Client: The target is the Act minimal PKS acyl carrier protein from Streptomyces.

Target sequence: MSALTVDDLKKLLAETAGEDDSVDLAGELDTPFVDLGYDSLALLETAAVLQQRYGIALTDETVGRLGTPRELLDEVNTTPATA

Starting antibody Fv, numbered sequentially along each chain: VH: QVQLQQSDAELVKPGASVKISCKASGYTSRRDYMHWAKQKPEQGLEWIGYIFMYSGIIKYNEKFKGKATLTADKSSSTAYMQLNSLTSEDSAVYFCKRIPRHHWGQGTTLTVSS VL: DIQMTQSPASLSVSVGETVTITCRASENIGKYLAWYQQKQGKSPQLLVYAVSKLGDGVPSRFSGSGSGTQYSLKINSLQSEDFGSYYCQHSNWEGSTFGGGTRLEIK

Backbone model:
Amino acid sequence: MSALTVDDLKKLLAETAGEDDSVDLAGELDTPFVDLGYDSLALLETAAVLQQRYGIALTDETVGRLGTPRELLDEVNTTPATA
Amino acid sequence: QVQLQQSDAELVKPGASVKISCKASGYTSRRDYMHWAKQKPEQGLEWIGYIFMYSGIIKYNEKFKGKATLTADKSSSTAYMQLNSLTSEDSAVYFCKRIPRHHWGQGTTLTVSS
Amino acid sequence: DIQMTQSPASLSVSVGETVTITCRASENIGKYLAWYQQKQGKSPQLLVYAVSKLGDGVPSRFSGSGSGTQYSLKINSLQSEDFGSYYCQHSNWEGSTFGGGTRLEIK
């Protein structure tokens, strides 16, 4: 299974939190989500889409400790799909 | 261009209330943490609180609970701060500031004349 | 509540010198730190966010660093336009705190 890319994550965040042209996710991989306008609800919704669409199950505990887009991408790309 | 436009300077009497506005323009965003800060003349910045424009969640500096009330009108992208029971200690410049991108408003000068 | 201790409170230096301003947090604040410059009579302006990322248009002579509880803003080869006040700010979902500020004066 191919690794999820920055562009894949950008699309997922846009689906769950809406488009925001003022944020360049590729240049902000190490910036805290709160500093990009994302809250914990947006991250939990993104995790639900990851499970539903790709079979990648992130626990609420894991999602709660992911502070930056890079941390989320790394976690997703090291988590085995279950479907 | 992104702009945070604050309401005009205010000259008020002790005991009054004032409502300062901060209107965001130049972008389409629903996910702003709108912060407010106080700066007395020749002094530093003091954080008052924020309102998350998307959800309406508010956090206050404990020092300003009861003094400041934060609200927002999402349809006009405007945040408000009401200051109550004004005294000369409330004379300051008040700034709004957004996260993300850390844009600052131009400041609103409040003068409480005794 | 997180306390931010900024030092020095003021500093007088010559053009061309290197300046370091520090902020110490009362607990680990990770990457939730920004630096601002404020000219007299003006709004603050972003210099650095997320500890080390330069804001748009900020000269590369500015740099931020730190982790845990210790953070620094460094100005290499100071220019005359760099005088003014500097502030750190911690911010996360729970709230925010500014440092006490540093007034930078040119000799």
């Amino acid at each position: 299974m191919s690794a999820l890319t920055v562009d894949d994550l950008k699309k997922l965040l846009a689906e769950t939190a809406g488009e925001d042209d003022s944020v360049d996710l590729a240049g902000e991989l190490d910036t805290p989500f709160v500093d990009l306008g994302y809250d914990s609800l947006a991250l939990l919704e993104t995790a639900a889409v990851l499970q539903q669409r790709y079979g990648i199950a992130l626990t609420d505990e894991t999602v709660g400790r992911l502070g930056t887009p890079r941390e989320l991408l790394d976690e997703v790309n090291t988590t085995p799909a279950t479907a | 261009q992104v702009q945070l436009q604050q309401s005009d300077a205010e000259l008020v009497k002790p005991g009054a209330s004032v409502k300062i506005s901060c209107k965001a323009s130049g972008y389409t965003s629903r996910r702003d943490y709108m912060h407010w800060a106080k700066q007395k003349p020749e002094q530093g910045l003091e954080w008052i609180g924020y309102i998350f424009m998307y959800s309406g969640i508010i956090k206050y500096n404990e020092k300003f609970k009861g003094k400041a009330t934060l609200t927002a009108d999402k349809s006009s992208s405007t945040a408000y701060m009401q200051l109550n029971s004004l005294t000369s200690e409330d004379s300051a410049v008040y700034f709004c500031k957004r996260i993300p991108r850390h844009h600052w408003g131009q400041g609103t000068t409040l003068t409480v004349s005794s | 509540d997180i306390q931010m201790t900024q030092s020095p409170a003021s500093l007088s230096v010559s053009v061309g010198e290197t300046v370091t301003i520090t902020c110490r947090a009362s607990e680990n604040i990770g990457k939730y730190l920004a630096w601002y410059q404020q000219k007299q009579g003006k709004s603050p302006q972003l210099l650095v966010y997320a500890v080390s990322k330069l804001g748009d248009g900020v000269p590369s002579r500015f740099s931020g660093s730190g982790s845990g509880t210790q953070y620094s803003l460094k100005i290499n080869s100071l220019q005359s336009e760099d005088f003014g006040s500097y502030y750190c700010q911690h911010s996360n979902w729970e709230g925010s705190t500014f440092g006490g500020g540093t007034r930078l004066e040119i000799k």

Consultant: Every structure and outcome here comes from a computer prediction of the interface, not from measurement.

Client: What happens with heavy-chain p.Arg31Asn and light-chain p.Tyr49Phe?

Consultant: The candidate scores below the starting design. Heavy-chain Arg31 forms a salt bridge with target Asp39 and a hydrogen bond to the Gly37 backbone; the shorter, neutral asparagine only rests against Gly37. Phenylalanine lacks the hydroxyl through which light-chain Tyr49 bonds to target Glu28. Either loss could matter on this acidic surface.

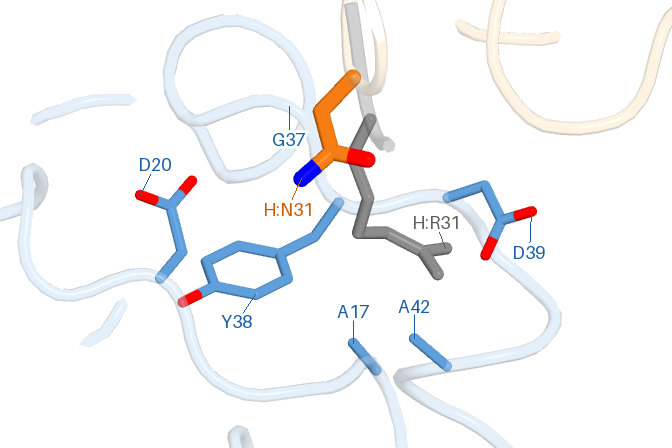
Heavy-chain p.Arg31Asn near target Gly37 and Asp39, with the old side chain gray, the new one orange and target residues blue. In every panel, a dashed line is a polar contact in that particular model; the description keeps to bonds found in a majority of the models.

Client: And heavy-chain p.Arg30Thr with light-chain p.Lys31Val and p.Val51Gly?

Consultant: Computed binding goes down. Heavy-chain Arg30 only grazes the target, light-chain position 51 makes no lasting contact, and light-chain Val31 keeps target Pro32 while adding Thr68. The cost may be indirect: heavy-chain Arg31 loses its salt bridge to target Asp39, and light-chain Tyr49 loses target Glu28.

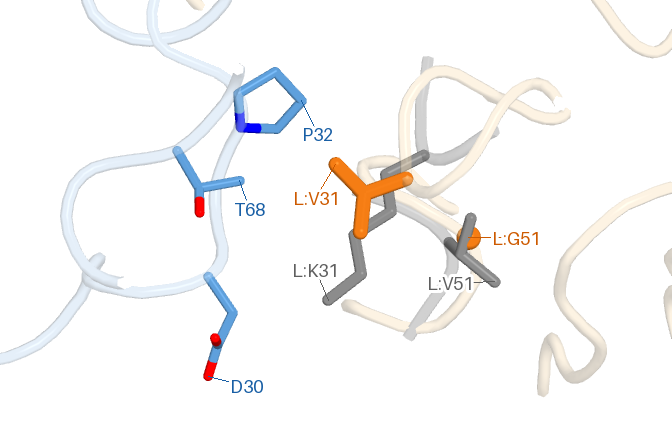
Light-chain p.Lys31Val and p.Val51Gly, with target Asp30, Pro32 and Thr68.

Client: What about heavy-chain p.Arg31Trp with light-chain p.Lys31Val and p.Trp93Phe?

Consultant: It ranks far lower, and the complex cannot be placed reliably. The edits remove the arginine that pairs with target Asp39, the lysine beside Pro32 and the broad tryptophan ring against Val34 and Asp39. Their separate effects are unknown.

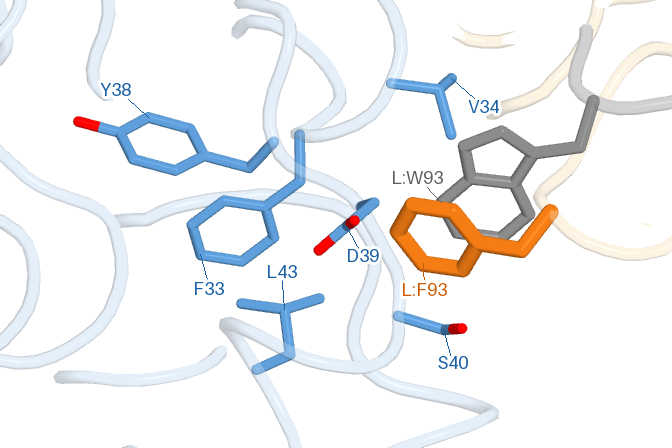
Light-chain p.Trp93Phe, with target Phe33, Val34, Tyr38 and Asp39.

Client: How do heavy-chain p.Arg30Leu and p.Arg101Tyr fare with light-chain p.Tyr49Gln?

Consultant: The calculation strongly disfavors them and settles on no clear arrangement. In the starting design, heavy-chain Arg101 of CDR-H3 and the light-chain framework residue Tyr49 both hold target Glu28. Replacing both, while also giving up the positive charge of heavy-chain Arg30, plausibly leaves that carboxylate poorly matched.

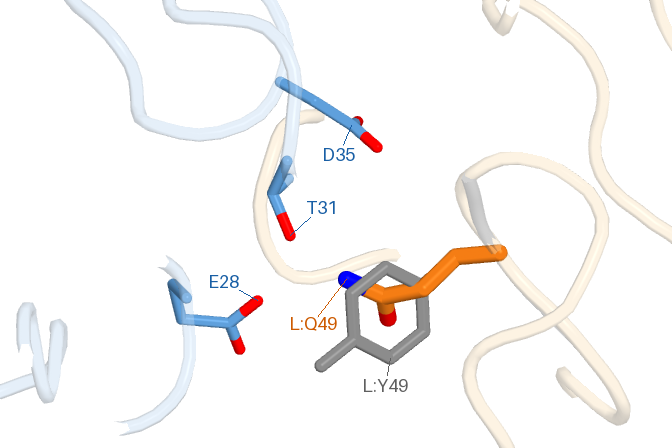
Light-chain p.Tyr49Gln laid onto the earlier design's pose, with target Glu28, Thr31 and Asp35.

Client: Suppose the edits are heavy-chain p.Pro100Lys and light-chain p.Ala50Leu?

Consultant: That candidate is predicted to bind much worse, with its position on the target uncertain. Heavy-chain Pro100 normally lies against target Leu36 and Gly37, and light-chain Ala50 against target Thr31. Larger side chains may crowd these sites, and losing proline may loosen CDR-H3.

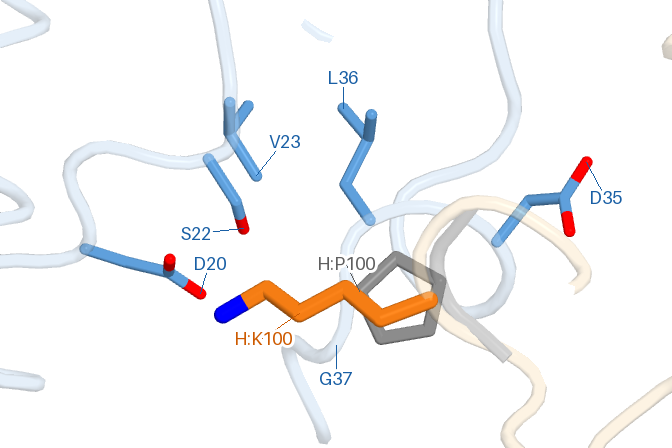
Heavy-chain p.Pro100Lys laid onto the earlier design's pose, with target Asp35, Leu36 and Gly37.

Client: What comes of heavy-chain p.Arg101Tyr with light-chain p.Lys53Met?

Consultant: Computed binding falls sharply, and no dependable complex emerges. Tyrosine cannot reproduce the salt bridge from heavy-chain Arg101 to target Glu28, nor methionine the hydrogen bond from light-chain Lys53 to the target Gly27 backbone. This patch seems to need positive, hydrogen-donating partners.

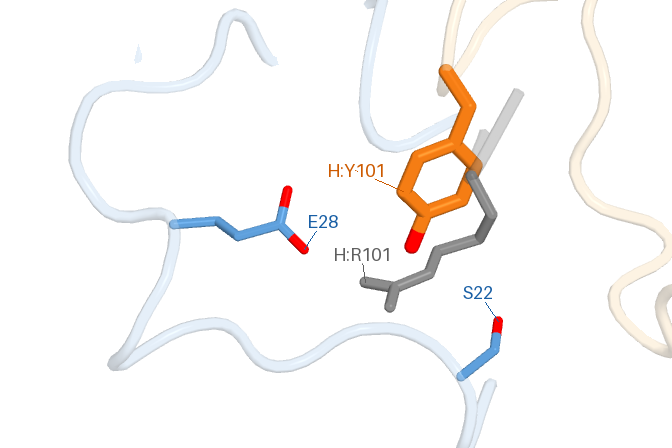
Heavy-chain p.Arg101Tyr, with target Ser22 and Glu28.

Client: And heavy-chain p.Met34Ile with p.Phe52Tyr?

Consultant: The candidate scores above the starting design and becomes the best design so far, carrying both edits forward. In CDR-H2, heavy-chain Tyr52 keeps the ring against target Asp39 and adds a hydrogen bond to the Gly37 backbone. Heavy-chain Arg31 gives up its bonds to target Gly37 and Asp39 and engages Gly18 and Asp20, while heavy-chain Thr28 bonds to target Asp21. The new hydroxyl is a plausible cause, though heavy-chain Ile34, which has no stable target contact, could help by shaping CDR-H1.

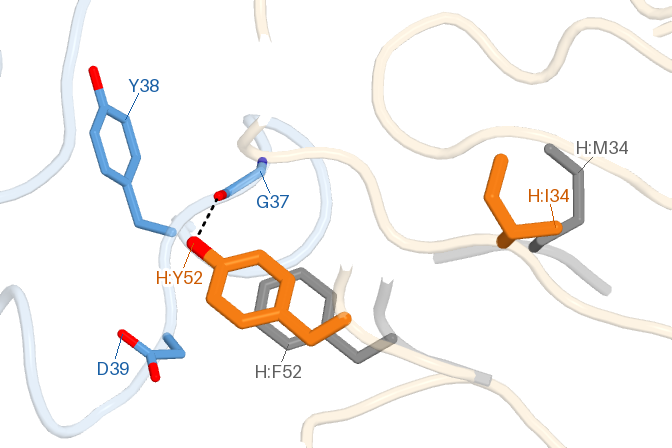
Heavy-chain p.Phe52Tyr and p.Met34Ile, with target Gly37, Tyr38 and Asp39.

Client: What about heavy-chain p.Arg30Lys and light-chain p.Lys31Asn?

Consultant: It ranks about level with the best design so far, so neither edit is kept. Heavy-chain position 30 stays positive and out of steady contact. Light-chain Asn31 does what the lysine does, bonding to the target Asp30 backbone and touching Pro32, which suggests that charge is dispensable there.

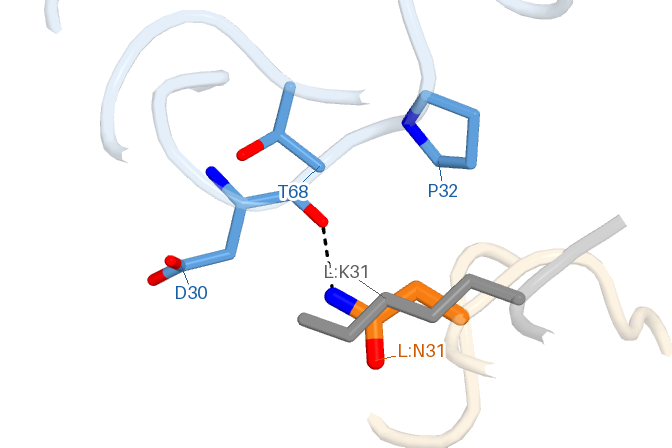
Light-chain p.Lys31Asn, with target Asp30, Pro32 and Thr68.

Client: How does heavy-chain p.Tyr54Gln with p.Pro100Ala do?

Consultant: The pair is predicted to bind worse. Heavy-chain Tyr54 leans on target Ala17, which glutamine hardly reaches. Heavy-chain Pro100 fits against target Val23 and Leu36, whereas alanine merely brushes Asp35. Losing that hydrophobic contact and the proline's rigidity may explain the drop.

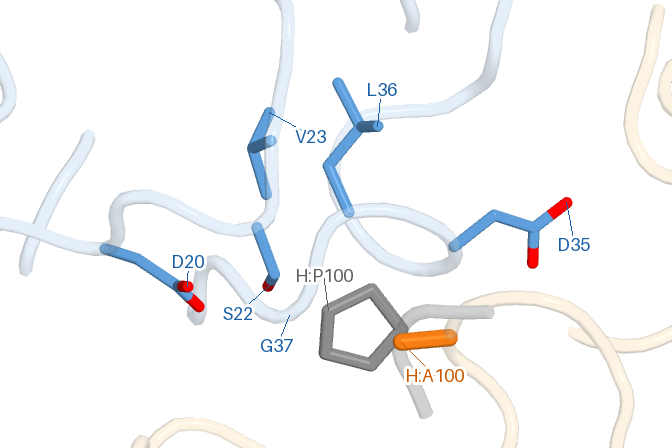
Heavy-chain p.Pro100Ala, with target Val23, Asp35 and Leu36.

Client: And heavy-chain p.Thr28Trp, p.Tyr33Phe and p.Tyr54Leu together?

Consultant: They score below the best design so far. On the heavy chain, Trp28 loses the threonine's hydrogen bonds to target Asp21, Phe33 keeps its ring contacts but cannot bond to the target Tyr38 backbone, and Leu54 lets go of target Ala17. Heavy-chain Arg98 also loses target Asp20 and Ser22, so a weaker hold on that acidic loop is one likely cost.

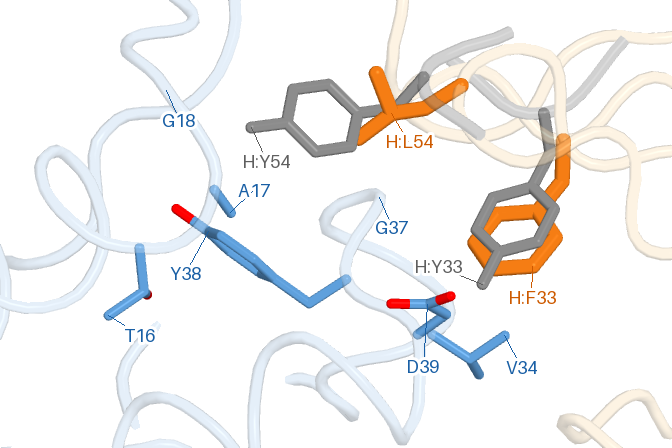
Heavy-chain p.Tyr33Phe and p.Tyr54Leu, with target Ala17, Val34, Gly37 and Tyr38.

Client: What if heavy-chain p.Arg30Lys and light-chain p.Lys31Asn come with light-chain p.Ser91Phe?

Consultant: Computed binding goes up, and all three edits enter the best design so far. The first two made no real difference as a pair and keep their contacts here, which points to light-chain Phe91. Serine at this CDR-L3 position scarcely reaches target Val34, while the ring covers Val34 and Asp35, probably burying more hydrophobic surface.

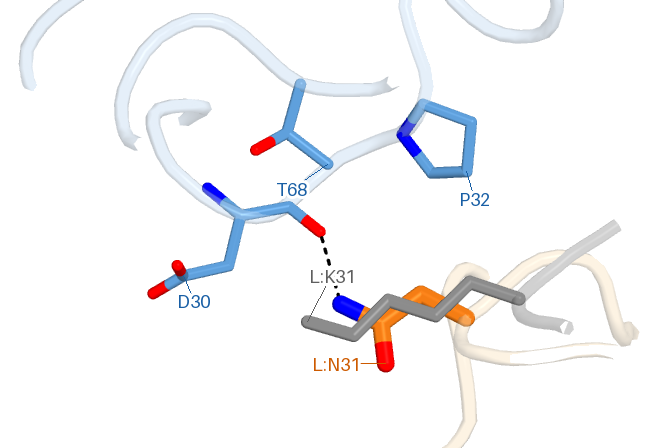
Light-chain p.Lys31Asn, with target Asp30, Pro32 and Thr68.

Client: What do heavy-chain p.Arg31Asn and light-chain p.Tyr49Asn give?

Consultant: A candidate that ranks lower. Heavy-chain Asn31 preserves the bond to the target Ala17 backbone but loses Tyr38. Light-chain Asn49 bonds to target Asp35 and abandons the tyrosine's contacts with Glu28 and Thr31. The shorter side chains find polar partners but apparently cover too little surface.

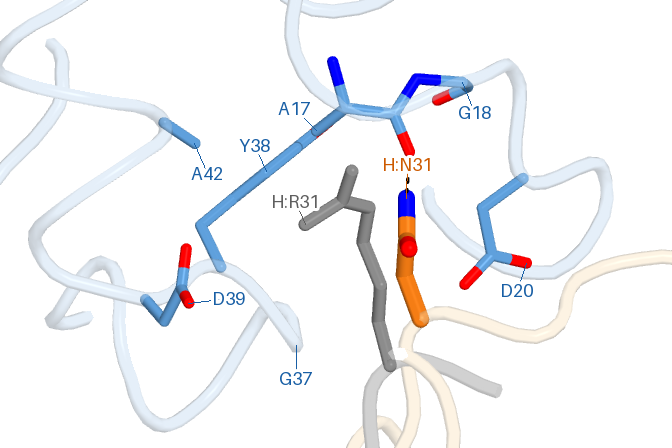
Heavy-chain p.Arg31Asn, with target Ala17, Gly37 and Tyr38.

Client: And heavy-chain p.Tyr33Ser with p.Tyr54Asn?

Consultant: The calculation favors this pair, and both join the best design so far. Heavy-chain Tyr33 touches target Val34 and Gly37 and bonds to the Tyr38 backbone, while heavy-chain Tyr54 by now has no stable contact. Neither replacement holds the target directly. However, the heavy-chain backbone at Thr28 and Lys30 now bonds to the target backbone at Asp21 and Glu19, respectively. Removing bulk may let CDR-H1 settle along that loop, though neither edit can be credited alone.

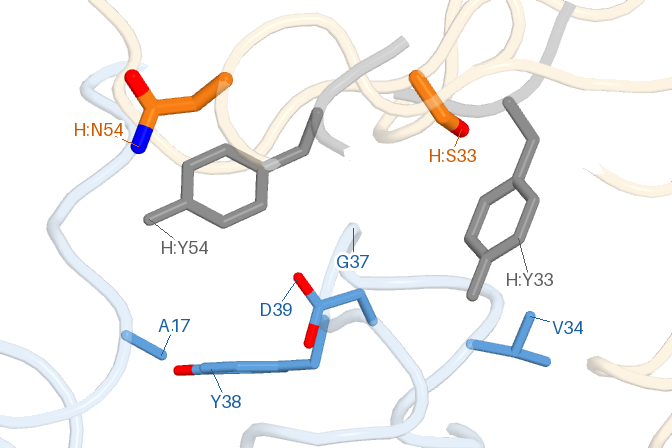
Heavy-chain p.Tyr33Ser and p.Tyr54Asn, with target Ala17, Val34, Gly37 and Tyr38.

Client: What about heavy-chain p.Tyr52Asp and p.Arg98Ile?

Consultant: The candidate scores far below the best design so far, and its placement is unreliable. Heavy-chain Tyr52 lies against target Tyr38 and Asp39, so aspartate would bring like charges together. Isoleucine cannot supply heavy-chain Arg98's salt bridge to target Asp20 or its hydrogen bond to Ser22. Both edits probably spoil the charge match.

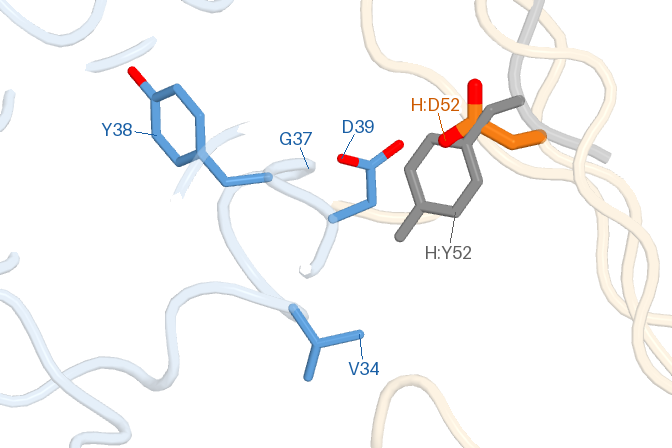
Heavy-chain p.Tyr52Asp, with target Gly37, Tyr38 and Asp39.

Client: How do heavy-chain p.Thr28Val and light-chain p.Lys53Ile compare?

Consultant: They are predicted to bind worse. Valine resembles threonine in shape, yet heavy-chain position 28 loses its backbone bonds to target Asp21. Light-chain Ile53 gives up the lysine's bond to target Gly27 and salt bridge to Glu28. Heavy-chain Asp32 also ends up near target Asp20, where repulsion may add to the cost.

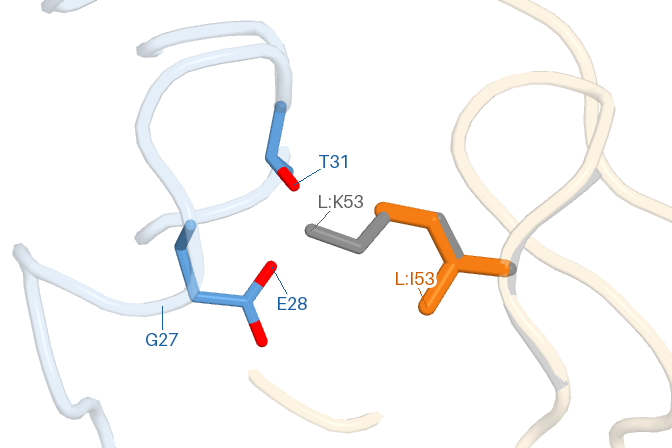
Light-chain p.Lys53Ile, with target Gly27, Glu28 and Thr31.

Client: And heavy-chain p.Ser29Arg and p.His102Asn with light-chain p.Ala50Gln?

Consultant: This ranks much lower, without a trustworthy model of the complex. Heavy-chain Ser29 and His102 normally hydrogen-bond to target Asp20 and Asp35, respectively, and light-chain Ala50 sits against target Thr31. Arginine and glutamine may be too long for their sites, even though a positive charge looks suitable beside Asp20.

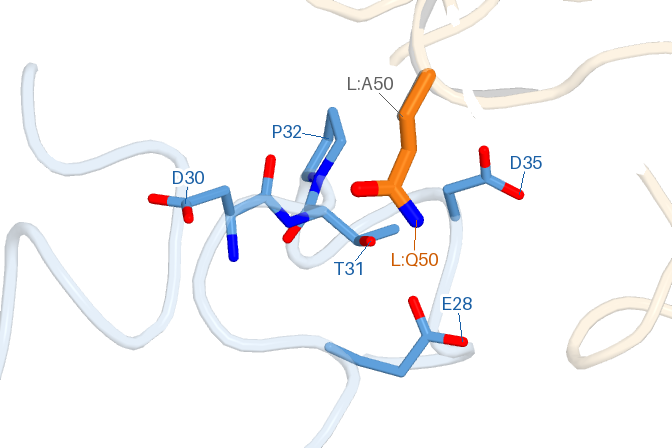
Light-chain p.Ala50Gln laid onto the earlier design's pose, with target Glu28, Thr31 and Pro32.

Client: What happens with heavy-chain p.Ser55Thr and light-chain p.Ala50Tyr?

Consultant: Computed binding drops steeply. Heavy-chain Thr55 loses the serine's hydrogen bond to target Asp39. Light-chain Tyr50 leaves target Thr31 for Pro32, Thr68 and a hydrogen bond to Glu71, while CDR-H3 loses contacts with target Asp20 and Ser22. The ring may push the antibody out of position. Every candidate enlarging light-chain Ala50 ranks far lower, although each carries other edits.

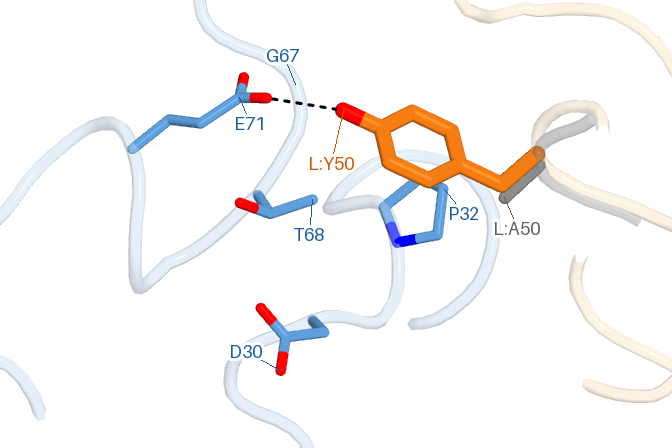
Light-chain p.Ala50Tyr, with the old binder laid onto the new pose, beside target Pro32, Thr68 and Glu71.

Client: And heavy-chain p.Ser29Thr with p.Arg31Ser?

Consultant: The calculation disfavors them. Heavy-chain Thr29 still touches target Asp20 but no longer hydrogen-bonds to it. Heavy-chain Arg31 spans target Gly18, Asp20, Gly37 and Tyr38 and bonds to the Gly18 and Leu36 backbones; serine reaches only Ala17 and Gly37. The backbone pairing with target Glu19 and Asp21 also disappears, suggesting that these side chains help seat CDR-H1.

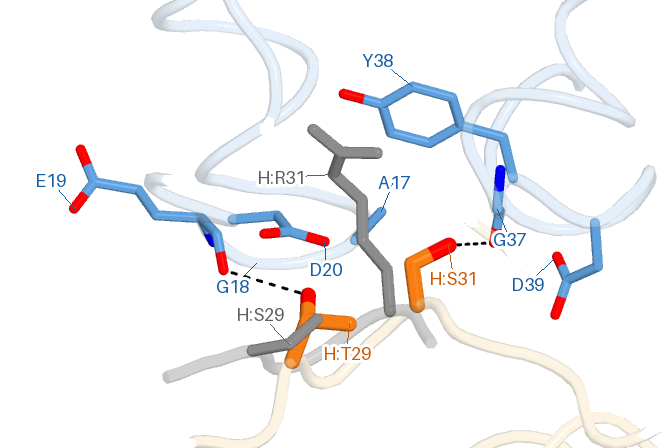
Heavy-chain p.Arg31Ser and p.Ser29Thr, with target Ala17, Gly18, Asp20 and Gly37.

Client: Which design comes out best overall?

Consultant: The one carrying heavy-chain p.Arg30Lys, p.Tyr33Ser, p.Met34Ile, p.Phe52Tyr and p.Tyr54Asn with light-chain p.Lys31Asn and p.Ser91Phe. It is predicted to bind far better than the starting design, and its interface is modelled with confidence.

Final sequence: VH: QVQLQQSDAELVKPGASVKISCKASGYTSKRDSIHWAKQKPEQGLEWIGYIYMNSGIIKYNEKFKGKATLTADKSSSTAYMQLNSLTSEDSAVYFCKRIPRHHWGQGTTLTVSS VL: DIQMTQSPASLSVSVGETVTITCRASENIGNYLAWYQQKQGKSPQLLVYAVSKLGDGVPSRFSGSGSGTQYSLKINSLQSEDFGSYYCQHFNWEGSTFGGGTRLEIK

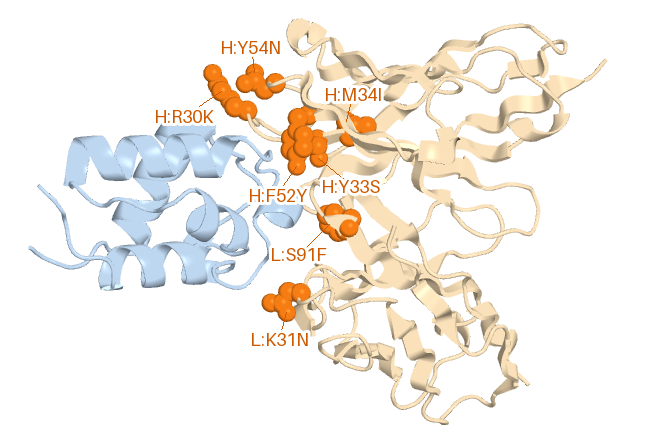
The final complex, with the target pale blue, the binder pale orange and side chains that differ from the start as orange spheres.

Client: What does this target want from a binder?

Consultant: The predictions favor positive charges and hydrogen-bond donors facing its acidic loops. Along target Gly18 to Ser22, that means backbone pairing from heavy-chain positions 28 and 30, a small hydroxyl-bearing Ser29, and long arginines at 31 and 98. Target Glu28 takes heavy-chain Arg101 together with light-chain Tyr49 and Lys53.

Around target Val34 to Asp39, they favor aromatic rings at light-chain Phe91 and Trp93 and heavy-chain Tyr52, with hydrogen bonds from heavy-chain His102 to target Asp35 and heavy-chain Ser55 to target Asp39. Compact residues suit heavy-chain position 100, where proline meets target Val23 and Leu36, and light-chain position 50, where alanine meets target Thr31. Smaller polar residues at heavy-chain 33 and 54 are favored as a pair.

They disfavor bulk at light-chain 50, shortening heavy-chain Arg31, adding acid near target Asp39, and replacing the partners of target Asp20 or Glu28 with hydrophobic residues. Since these edits come in combinations, the pattern is firmer than the verdict on any single position.